# Designing a minibinder against a Flavobacteriaceae arsenate reductase

The target is a glutaredoxin-family arsenate reductase from Flavobacteriaceae.

Target sequence: MGVFSDHNRQITCIYNSEDNRDVQTLAYIKASEKSVHSLDIANVQLTGTQWAELAERLNTRLCNIIDDKAIDKDIEHFDDSDCITILRQNPAALKGAIVFTKTKAKLVENPSKVLEFIDADSENIKKY

Starting binder sequence: SFDEIIEEFFESILEFLAQLVVATKGISPPLHQLAKSLFLGVVRMYNRFQRRVERRQRRRRRRQ

Co-folded model of the target and the binder:
């Protein structure tokens, strides 16, 4: 629970307004009638701690959220500090939109993949 | 592949319907309701299609 208790199912969308795929991802979320809080990283700078938390929520290595083709570098052996620096200097290096709630998070590169995330009936069907 | 053609078809329809839902909000309540119903209906069909594709892919890997 955050400081502002949320009684609605709110989805947070970290996106780049200059990336047409991210804009489409946000449009899908808005069309689903879910409450959405969007944060445009083209205009807002996240802290290193915030980037690290996002990677932890996604259960992935921090450097894995960077599109190495967008920055034309081999980042395979970079550490978290290097990759945070890249994201703070070049938000367009983020692979896709990061979409999360209190209980789940997803890095959405193909906008249609967010539809699995927001379909409540489909989200209740889990594989064991 | 055939699955990819179907997926691209769904994505084209979904993209259009999502824009229609957003564009009609607060302007035309009847059209907004219709667009919303169509969008969510197609979302359900798309998600069911994707689950079938994933199940097929899992079966192929286990047989190899």
């Amino acid at each position: 629970m955050g400081v502002f208790s949320d009684h609605n199912r709110q989805i947070t969308c970290i996106y780049n307004s200059e990336d047409n795929r991210d804009v489409q991802t946000l449009a899908y979320i808005k069309a689903s009638e879910k409450s959405v809080h969007s944060l445009d990283i083209a205009n807002v700078q996240l802290t290193g701690t915030q980037w690290a938390e996002l990677a932890e929520r996604l259960n992935t290595r921090l450097c894995n959220i960077i599109d190495d083709k967008a920055i034309d570098k081999d980042i395979e052996h970079f550490d978290d500090s290097d990759c945070i620096t890249i994201l703070r200097q070049n938000p367009a290096a983020l692979k896709g939109a990061i979409v999360f709630t209190k209980t789940k998070a997803k890095l959405v590169e193909n906008p249609s993949k967010v539809l699995e995330f927001i379909d409540a009936d489909s989200e209740n069907i889990k594989k064991y | 592949s055939f699955d990819e053609i179907i997926e691209e078809f769904f994505e084209s329809i979904l993209e259009f319907l999502a824009q229609l839902v957003v564009a009609t909000k607060g302007i035309s309540p009847p059209l907004h309701q219709l667009a919303k119903s169509l969008f969510l209906g197609v979302v359900r069909m798309y998600n069911r299609f994707q689950r079938r594709v994933e199940r097929r892919q899992r079966r192929r890997r286990r047989r190899q």

All structures and binding outcomes described here are computed predictions rather than measurements.

## The surface around target Ser112 and Tyr28

Round 1 makes the binder mutation E11L, and the modelled interface improves. Glu11, in binder helix 1, both packs against target Ser112 and forms a hydrogen bond with it. Leucine keeps the packing but cannot make the bond, so the contacts alone do not explain the gain. The Leu11 design becomes the reference, the best design so far, on which new mutations are made and against which they are judged.

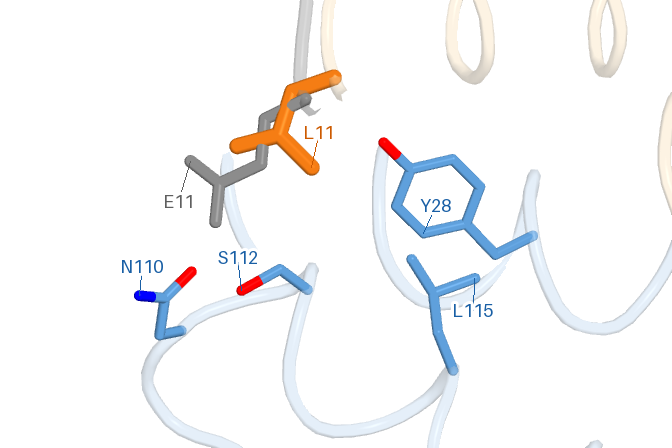
Binder mutation E11L, with the old side chain in gray, the new one in orange, and target Tyr28, Asn110, Ser112 and Leu115 in blue. Only one of the repeated predictions is pictured each time, with dashes for its possible hydrogen bonds; the text counts only contacts that most of the models share.

Round 2 tries L11F/L40Y, and computed binding goes down sharply. In the reference, binder Leu11 rests against target Ser112, and Leu40 of binder helix 2 against target Ser32. With aromatic rings at both positions, the binder can no longer be placed with confidence. The rings may be too bulky, although either mutation could be responsible. Both leucines stay.

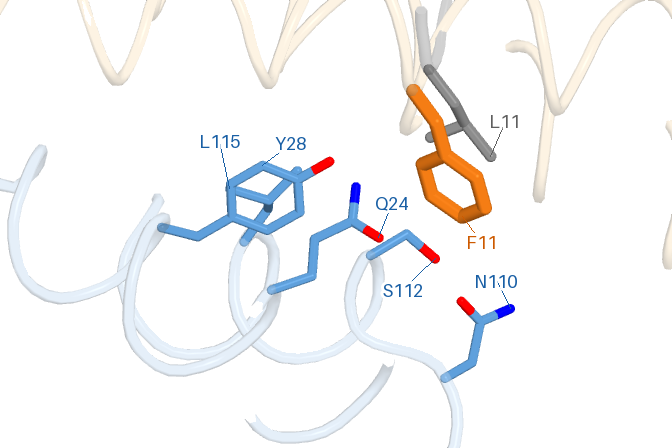
L11F beside target Gln24, Tyr28, Asn110, Ser112 and Leu115.

In round 3, F39V/Y46L gives a much lower predicted affinity. Both positions lie in binder helix 2, where Phe39 covers target Tyr28 and Ala31, while Tyr46 lies against target Ser112 and Leu115 and hydrogen-bonds to the serine. The smaller aliphatic replacements yield no reliable complex and are discarded. Lost packing surface is a likely cause, but this pair cannot show which ring matters more.

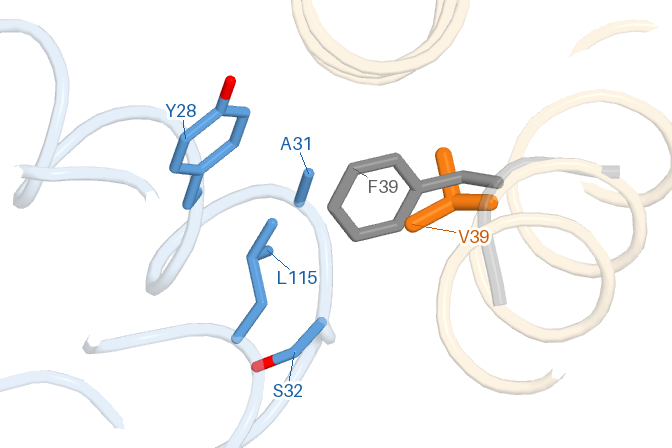
F39V laid onto the reference pose, with target Tyr28, Ala31, Ser32 and Leu115.

Round 4 introduces L14Q, which underperforms badly in silico. Leu14 of binder helix 1 sits against target Tyr28, and with glutamine there no convincing binding mode emerges. Because the two side chains are broadly similar in size, polarity is the likelier problem: an amide is costly to bury unless it finds hydrogen-bonding partners. Leu14 is retained.

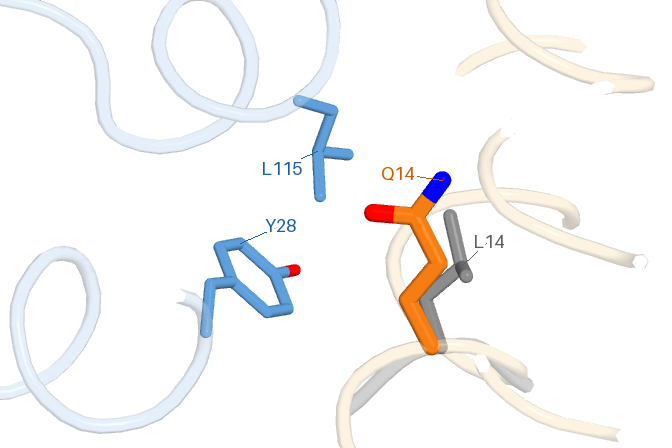
L14Q superimposed on the reference pose, near target Tyr28 and Leu115.

With F39Y/N47G in round 5, the modelled interface deteriorates. Binder Tyr39 preserves the packing on target Tyr28 and Ala31 and adds a hydrogen bond to the Tyr28 backbone. Farther along helix 2, however, glycine gives up the hydrogen bonds from binder Asn47 to target Asp119 and the Leu115 backbone, and binder Val43 loses touch with Leu115. Glycine also tends to destabilize helices, making N47G the stronger suspect, though it is not tested alone. Neither mutation is kept.

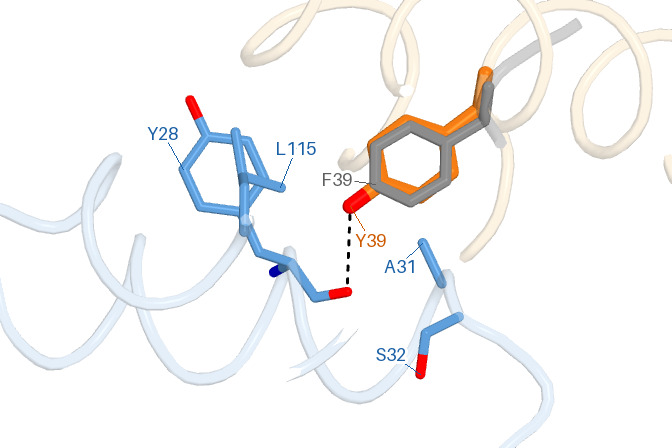
F39Y among target Tyr28, Ala31, Ser32 and Leu115.

Round 6 tests E15F, and predicted affinity is lower. Glu15 of binder helix 1 only grazes target Gln24 and Tyr28. Phenylalanine settles against Gln24, but its binder neighbor Leu14 loses contact with Tyr28, and binder Glu54 comes near the similarly charged target Glu116. In this design the new packing apparently fails to repay those costs, so Glu15 remains.

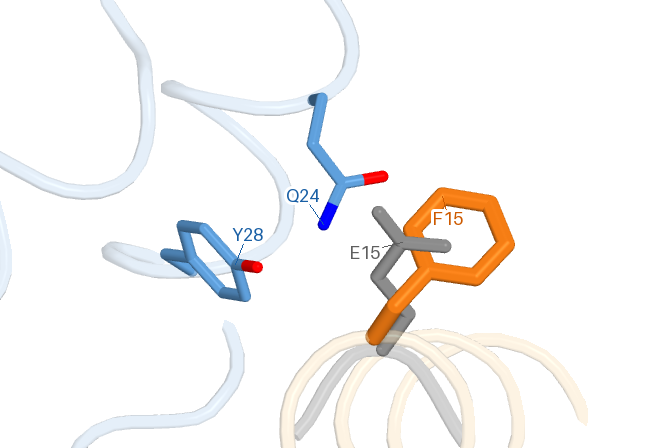
E15F next to target Gln24 and Tyr28.

## The flanks of the binding site

Round 7 combines V22L/K36R, and computed binding goes up. Val22 in binder helix 1 has no consistent partner, whereas the longer leucine reaches target Ala27 and Lys30. In helix 2, binder Lys36 lies against target Glu33; arginine keeps that contact and forms a salt bridge, an interaction well suited to its broad, positively charged guanidinium group. Added nonpolar contact and better charge pairing could each contribute, and both mutations enter the reference.

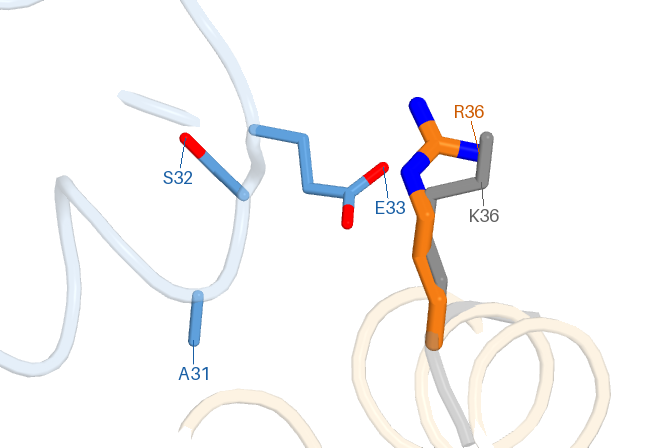
K36R alongside target Ala31, Ser32 and Glu33.

In round 8, L11E/G26P outperforms the reference in silico. The restored binder Glu11 still packs against target Ser112, and its carboxylate now accepts hydrogen bonds from Asn110 as well as Ser112. Elsewhere, binder Leu14 gains contact with target Leu115, binder Val43 reaches target Ile118, and binder Gln50 hydrogen-bonds to target Lys113. In exchange, binder His32 stops packing against target Glu33, and binder Asn47 lets go of target Glu116 and Asp119.

Position 26, in binder helix 1, makes no lasting contact as either glycine or proline. Any contribution from proline is presumably indirect, perhaps through its more restricted backbone. Both mutations are carried forward.

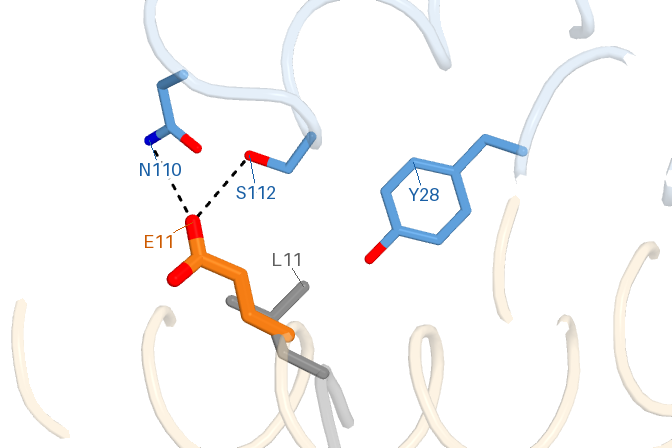
L11E with target Tyr28, Asn110 and Ser112.

Round 9 applies E11L to this new reference, and the modelled interface deteriorates. Leucine still touches target Ser112 but forfeits the hydrogen bonds to it and to Asn110. The contacts just acquired by binder Leu14, Val43 and Gln50 disappear too, while binder His32 and Asn47 regain their earlier packing. The mutation that helps in round 1 thus hurts here, possibly because glutamate now also reaches Asn110 and helps seat the binder. A substitution's value depends on the sequence around it, and Glu11 stays.

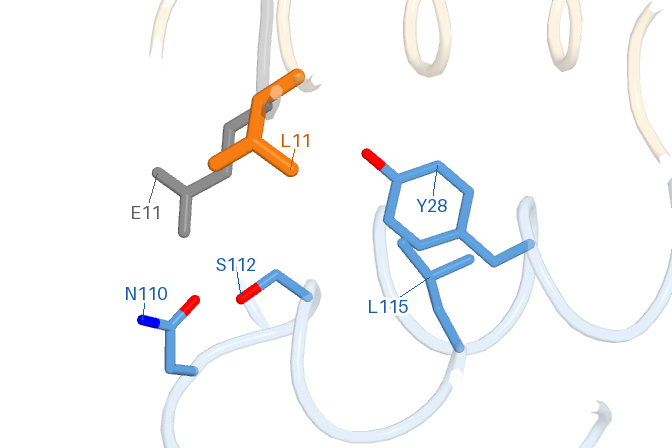
E11L near target Tyr28, Asn110, Ser112 and Leu115.

L22F, in round 10, leaves predicted affinity about the same. Like leucine, binder Phe22 lies against target Ala27 and Lys30, and it extends to Ala31; binder Phe39 also picks up target Ser32. The site seems to have room for a ring, but the extra contact brings no clear benefit. The reference keeps Leu22.

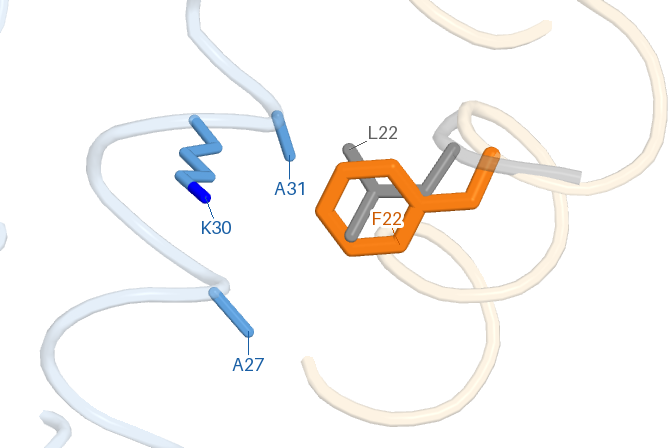
L22F beside target Ala27, Lys30 and Ala31.

Round 11 pairs E15F/Q50M, and computed binding is essentially unchanged. Binder Phe15 packs against target Gln24 as the glutamate does, and hydrogen bonds appear between its backbone and target Tyr28, and between binder Gln19 and target Gln24. In helix 2, binder Met50 loses the hydrogen bond to target Lys113 and only brushes that residue. Unlike in round 6, binder Leu14 holds on to Tyr28, which may be why phenylalanine is tolerated here. The pair is not adopted.

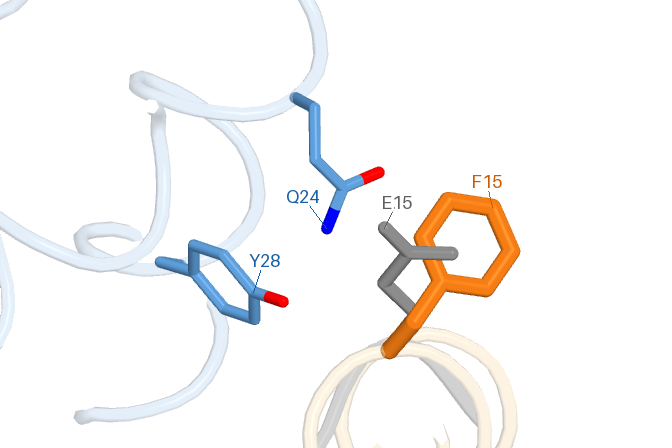
E15F with target Gln24 and Tyr28.

## The contact face of binder helix 2

Round 12 makes R36E/N47H, and the modelled interface deteriorates severely. Binder Arg36 forms a salt bridge with target Glu33 and a hydrogen bond to the backbone of target Ser32. Glutamate loses both and sets one negative charge beside another. Binder His47 retains asparagine's hydrogen bond to the target Leu115 backbone and adds packing on Leu115, Glu116 and Asp119. Meanwhile, binder Val43, Tyr46 and Gln50 lose their respective contacts with target Ile118, Leu115 and Lys113. Charge repulsion is a plausible cause, but the bulkier histidine may also disturb its neighbors. Both mutations are dropped.

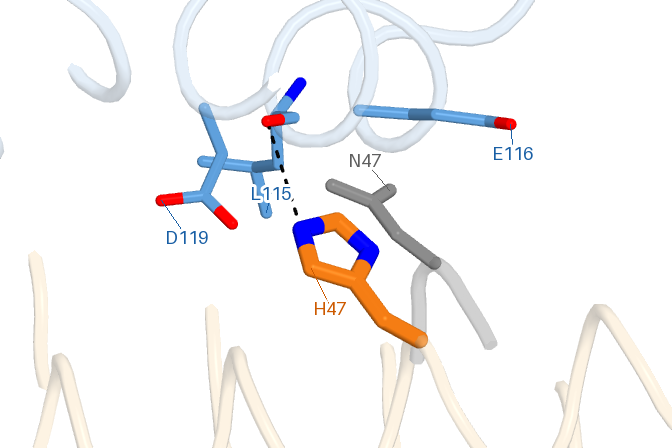
N47H next to target Leu115, Glu116 and Asp119.

In round 13, N47T alone underperforms in silico. The hydrogen bond from binder Asn47 to the target Leu115 backbone is lost, and threonine finds no stable contact in its place. Binder Glu11, Val43 and Gln50 also disengage from target Asn110, Ile118 and Lys113, respectively. Although threonine is polar, its short, branched side chain probably cannot reach the target backbone. Asn47 is kept.

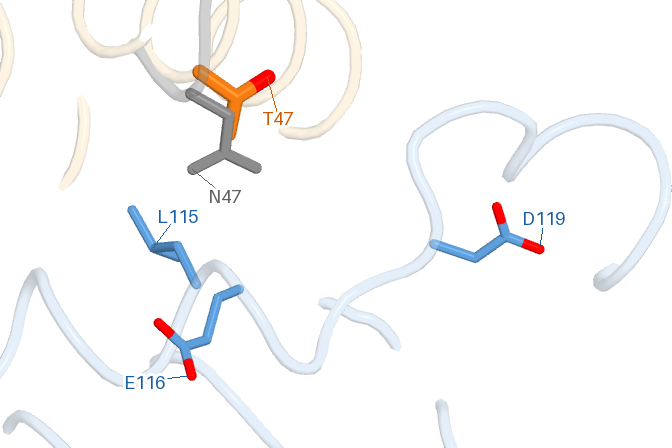
N47T near target Leu115, Glu116 and Asp119.

Round 14 tests F39V by itself, and predicted affinity is far lower. Without the ring of binder Phe39 against target Tyr28 and Ala31, no dependable bound arrangement is found. This mutation alone reproduces the kind of loss seen in round 3, though that does not show Y46L to be harmless. Since valine is also hydrophobic, the site appears to need the reach and broad face of the ring. Phe39 remains.

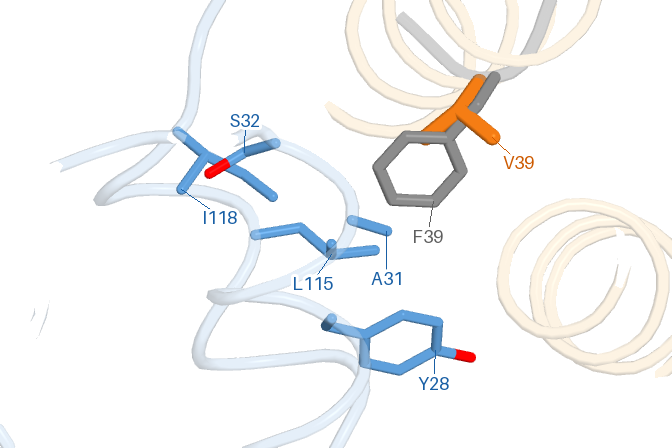
F39V overlaid on the reference pose, with target Tyr28, Ala31, Ser32, Leu115 and Ile118.

With Y46F in round 15, computed binding holds about level. Removing the hydroxyl from binder Tyr46 removes its hydrogen bond to target Ser112, but the ring still lies against Ser112 and Leu115. The bond between binder Gln50 and target Lys113 also lapses. The result suggests that position 46 contributes mainly through packing. With no gain from the change, the reference keeps tyrosine.

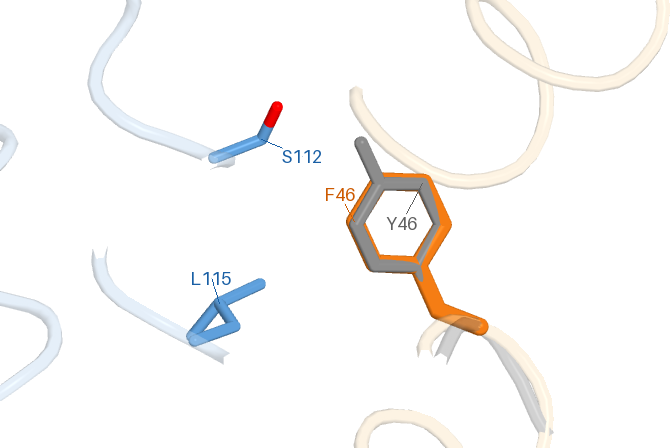
Y46F alongside target Ser112 and Leu115.

## The target's Glu33 loop and the patch around Leu115

Round 16 introduces L14V/R36F, which underperforms by a wide margin in silico. The binder shifts on the target, and its Val14 meets target Gln24 instead of spanning Tyr28 and Leu115 as leucine does. Binder Phe36 merely skims target Lys30, with none of arginine's bonds to Ser32 and Glu33. The links from binder Glu11, Val43 and Gln50 to target Asn110, Ile118 and Lys113 go as well. A nonpolar contact and a charge pair are disrupted together, so the loss cannot be assigned to either, and the reference stands.

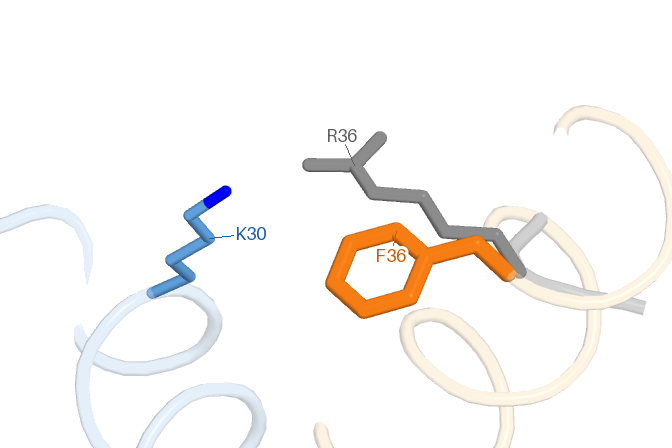
R36F near target Lys30, with the reference binder laid onto the new pose.

Round 17 isolates Q50M, and predicted affinity shows little change. Methionine cannot replace the hydrogen bond from binder Gln50 to target Lys113 and makes only glancing contact. That bond therefore seems dispensable, in agreement with rounds 11 and 15, and its disappearance is unlikely to explain the losses in other rounds. Gln50 is left in place.

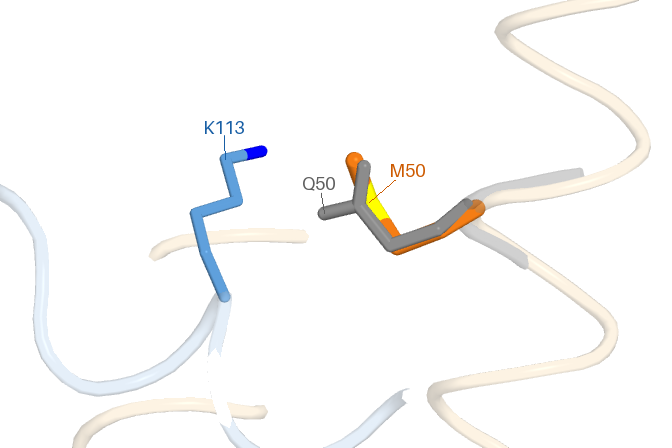
Q50M beside target Lys113.

In round 18, H32M/R36F sends computed binding steeply down. In the reference, His32 of binder helix 2 hydrogen-bonds to target Glu33, while binder Arg36 pairs with the same glutamate and bonds to the target Ser32 backbone. With nonpolar residues at both positions, the prediction settles on no trustworthy complex. The target carboxylate probably needs polar partners, although the separate effects of these mutations are unresolved. Neither is carried forward.

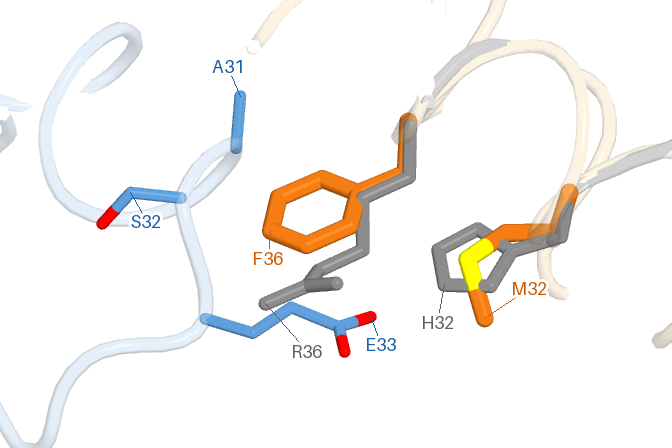
H32M and R36F laid onto the reference pose, with target Ala31, Ser32 and Glu33.

Round 19 tries L14M/Y46H, and the modelled interface deteriorates. Binder Met14 preserves leucine's packing on target Tyr28 and Leu115. Binder His46, smaller and more polar than tyrosine, loses Leu115 and scarcely reaches target Ser112, which gains a hydrogen bond from binder Glu7. Binder Arg36 and Asn47 lose their bonds to the target backbone, and binder Val43 leaves target Ile118. The contacts point toward Y46H, but a cost from methionine cannot be excluded. The reference is unchanged.

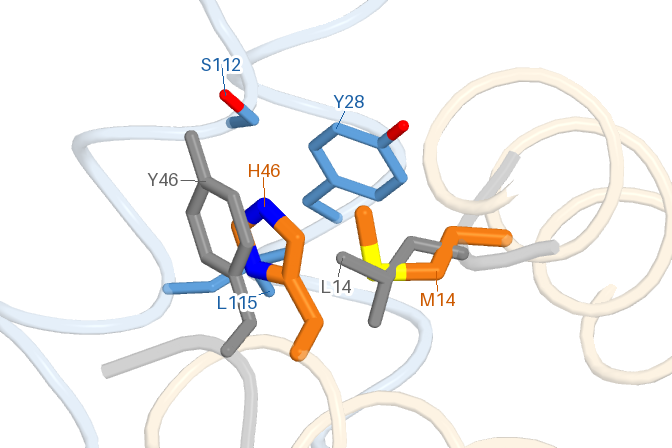
L14M and Y46H with target Tyr28, Ser112 and Leu115.

## The interface as a whole

The best design is the one from round 8. It differs from the start by V22L/G26P/K36R, position 11 having returned to glutamate. Its interface is predicted with confidence, and it far outperforms the starting binder in silico.

Final binder sequence: SFDEIIEEFFESILEFLAQLVLATKPISPPLHQLARSLFLGVVRMYNRFQRRVERRQRRRRRRQ

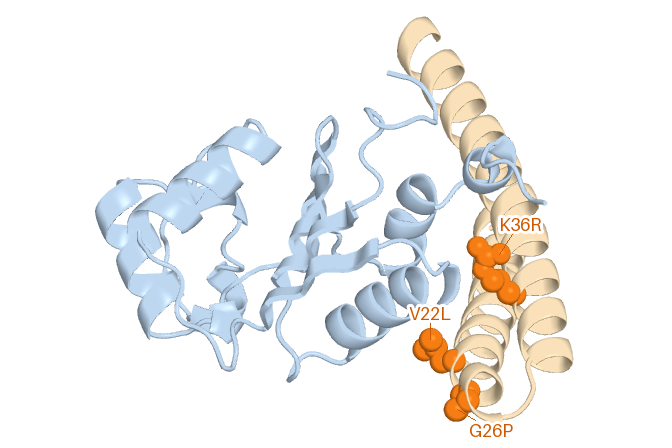
The final complex, with the target in pale blue, the binder in pale orange, and the side chains changed by V22L/G26P/K36R as orange spheres.

The predictions favor a binder that lays a nonpolar face across target Tyr28, Ala31 and Leu115. That face calls for a leucine-like side chain at binder position 14, an aromatic ring at 39, and tyrosine or phenylalanine at 46, with binder Ala18, Val21, Leu40 and Val43 filling in around them. At binder position 22, leucine and phenylalanine serve about equally against target Ala27 and Lys30.

Around this core, the favored partners are polar. Binder Arg36, accompanied by His32, meets target Glu33, and binder Asn47 reaches the backbone of target Leu115. Glutamate is preferred at binder position 11 in the final sequence, where it engages target Asn110 and Ser112, although leucine does better in the starting one. The hydrogen bonds from binder Gln50 and the Tyr46 hydroxyl appear optional.

The predictions argue against glutamine at binder position 14, valine at 39 and threonine at 47, and they give no reason to put phenylalanine at 15. On the less direct evidence of paired mutations, they also disfavor an acidic or nonpolar residue at 36, smaller side chains at 14 and 46, glycine at 47, and aromatic rings at 11 and 40 together.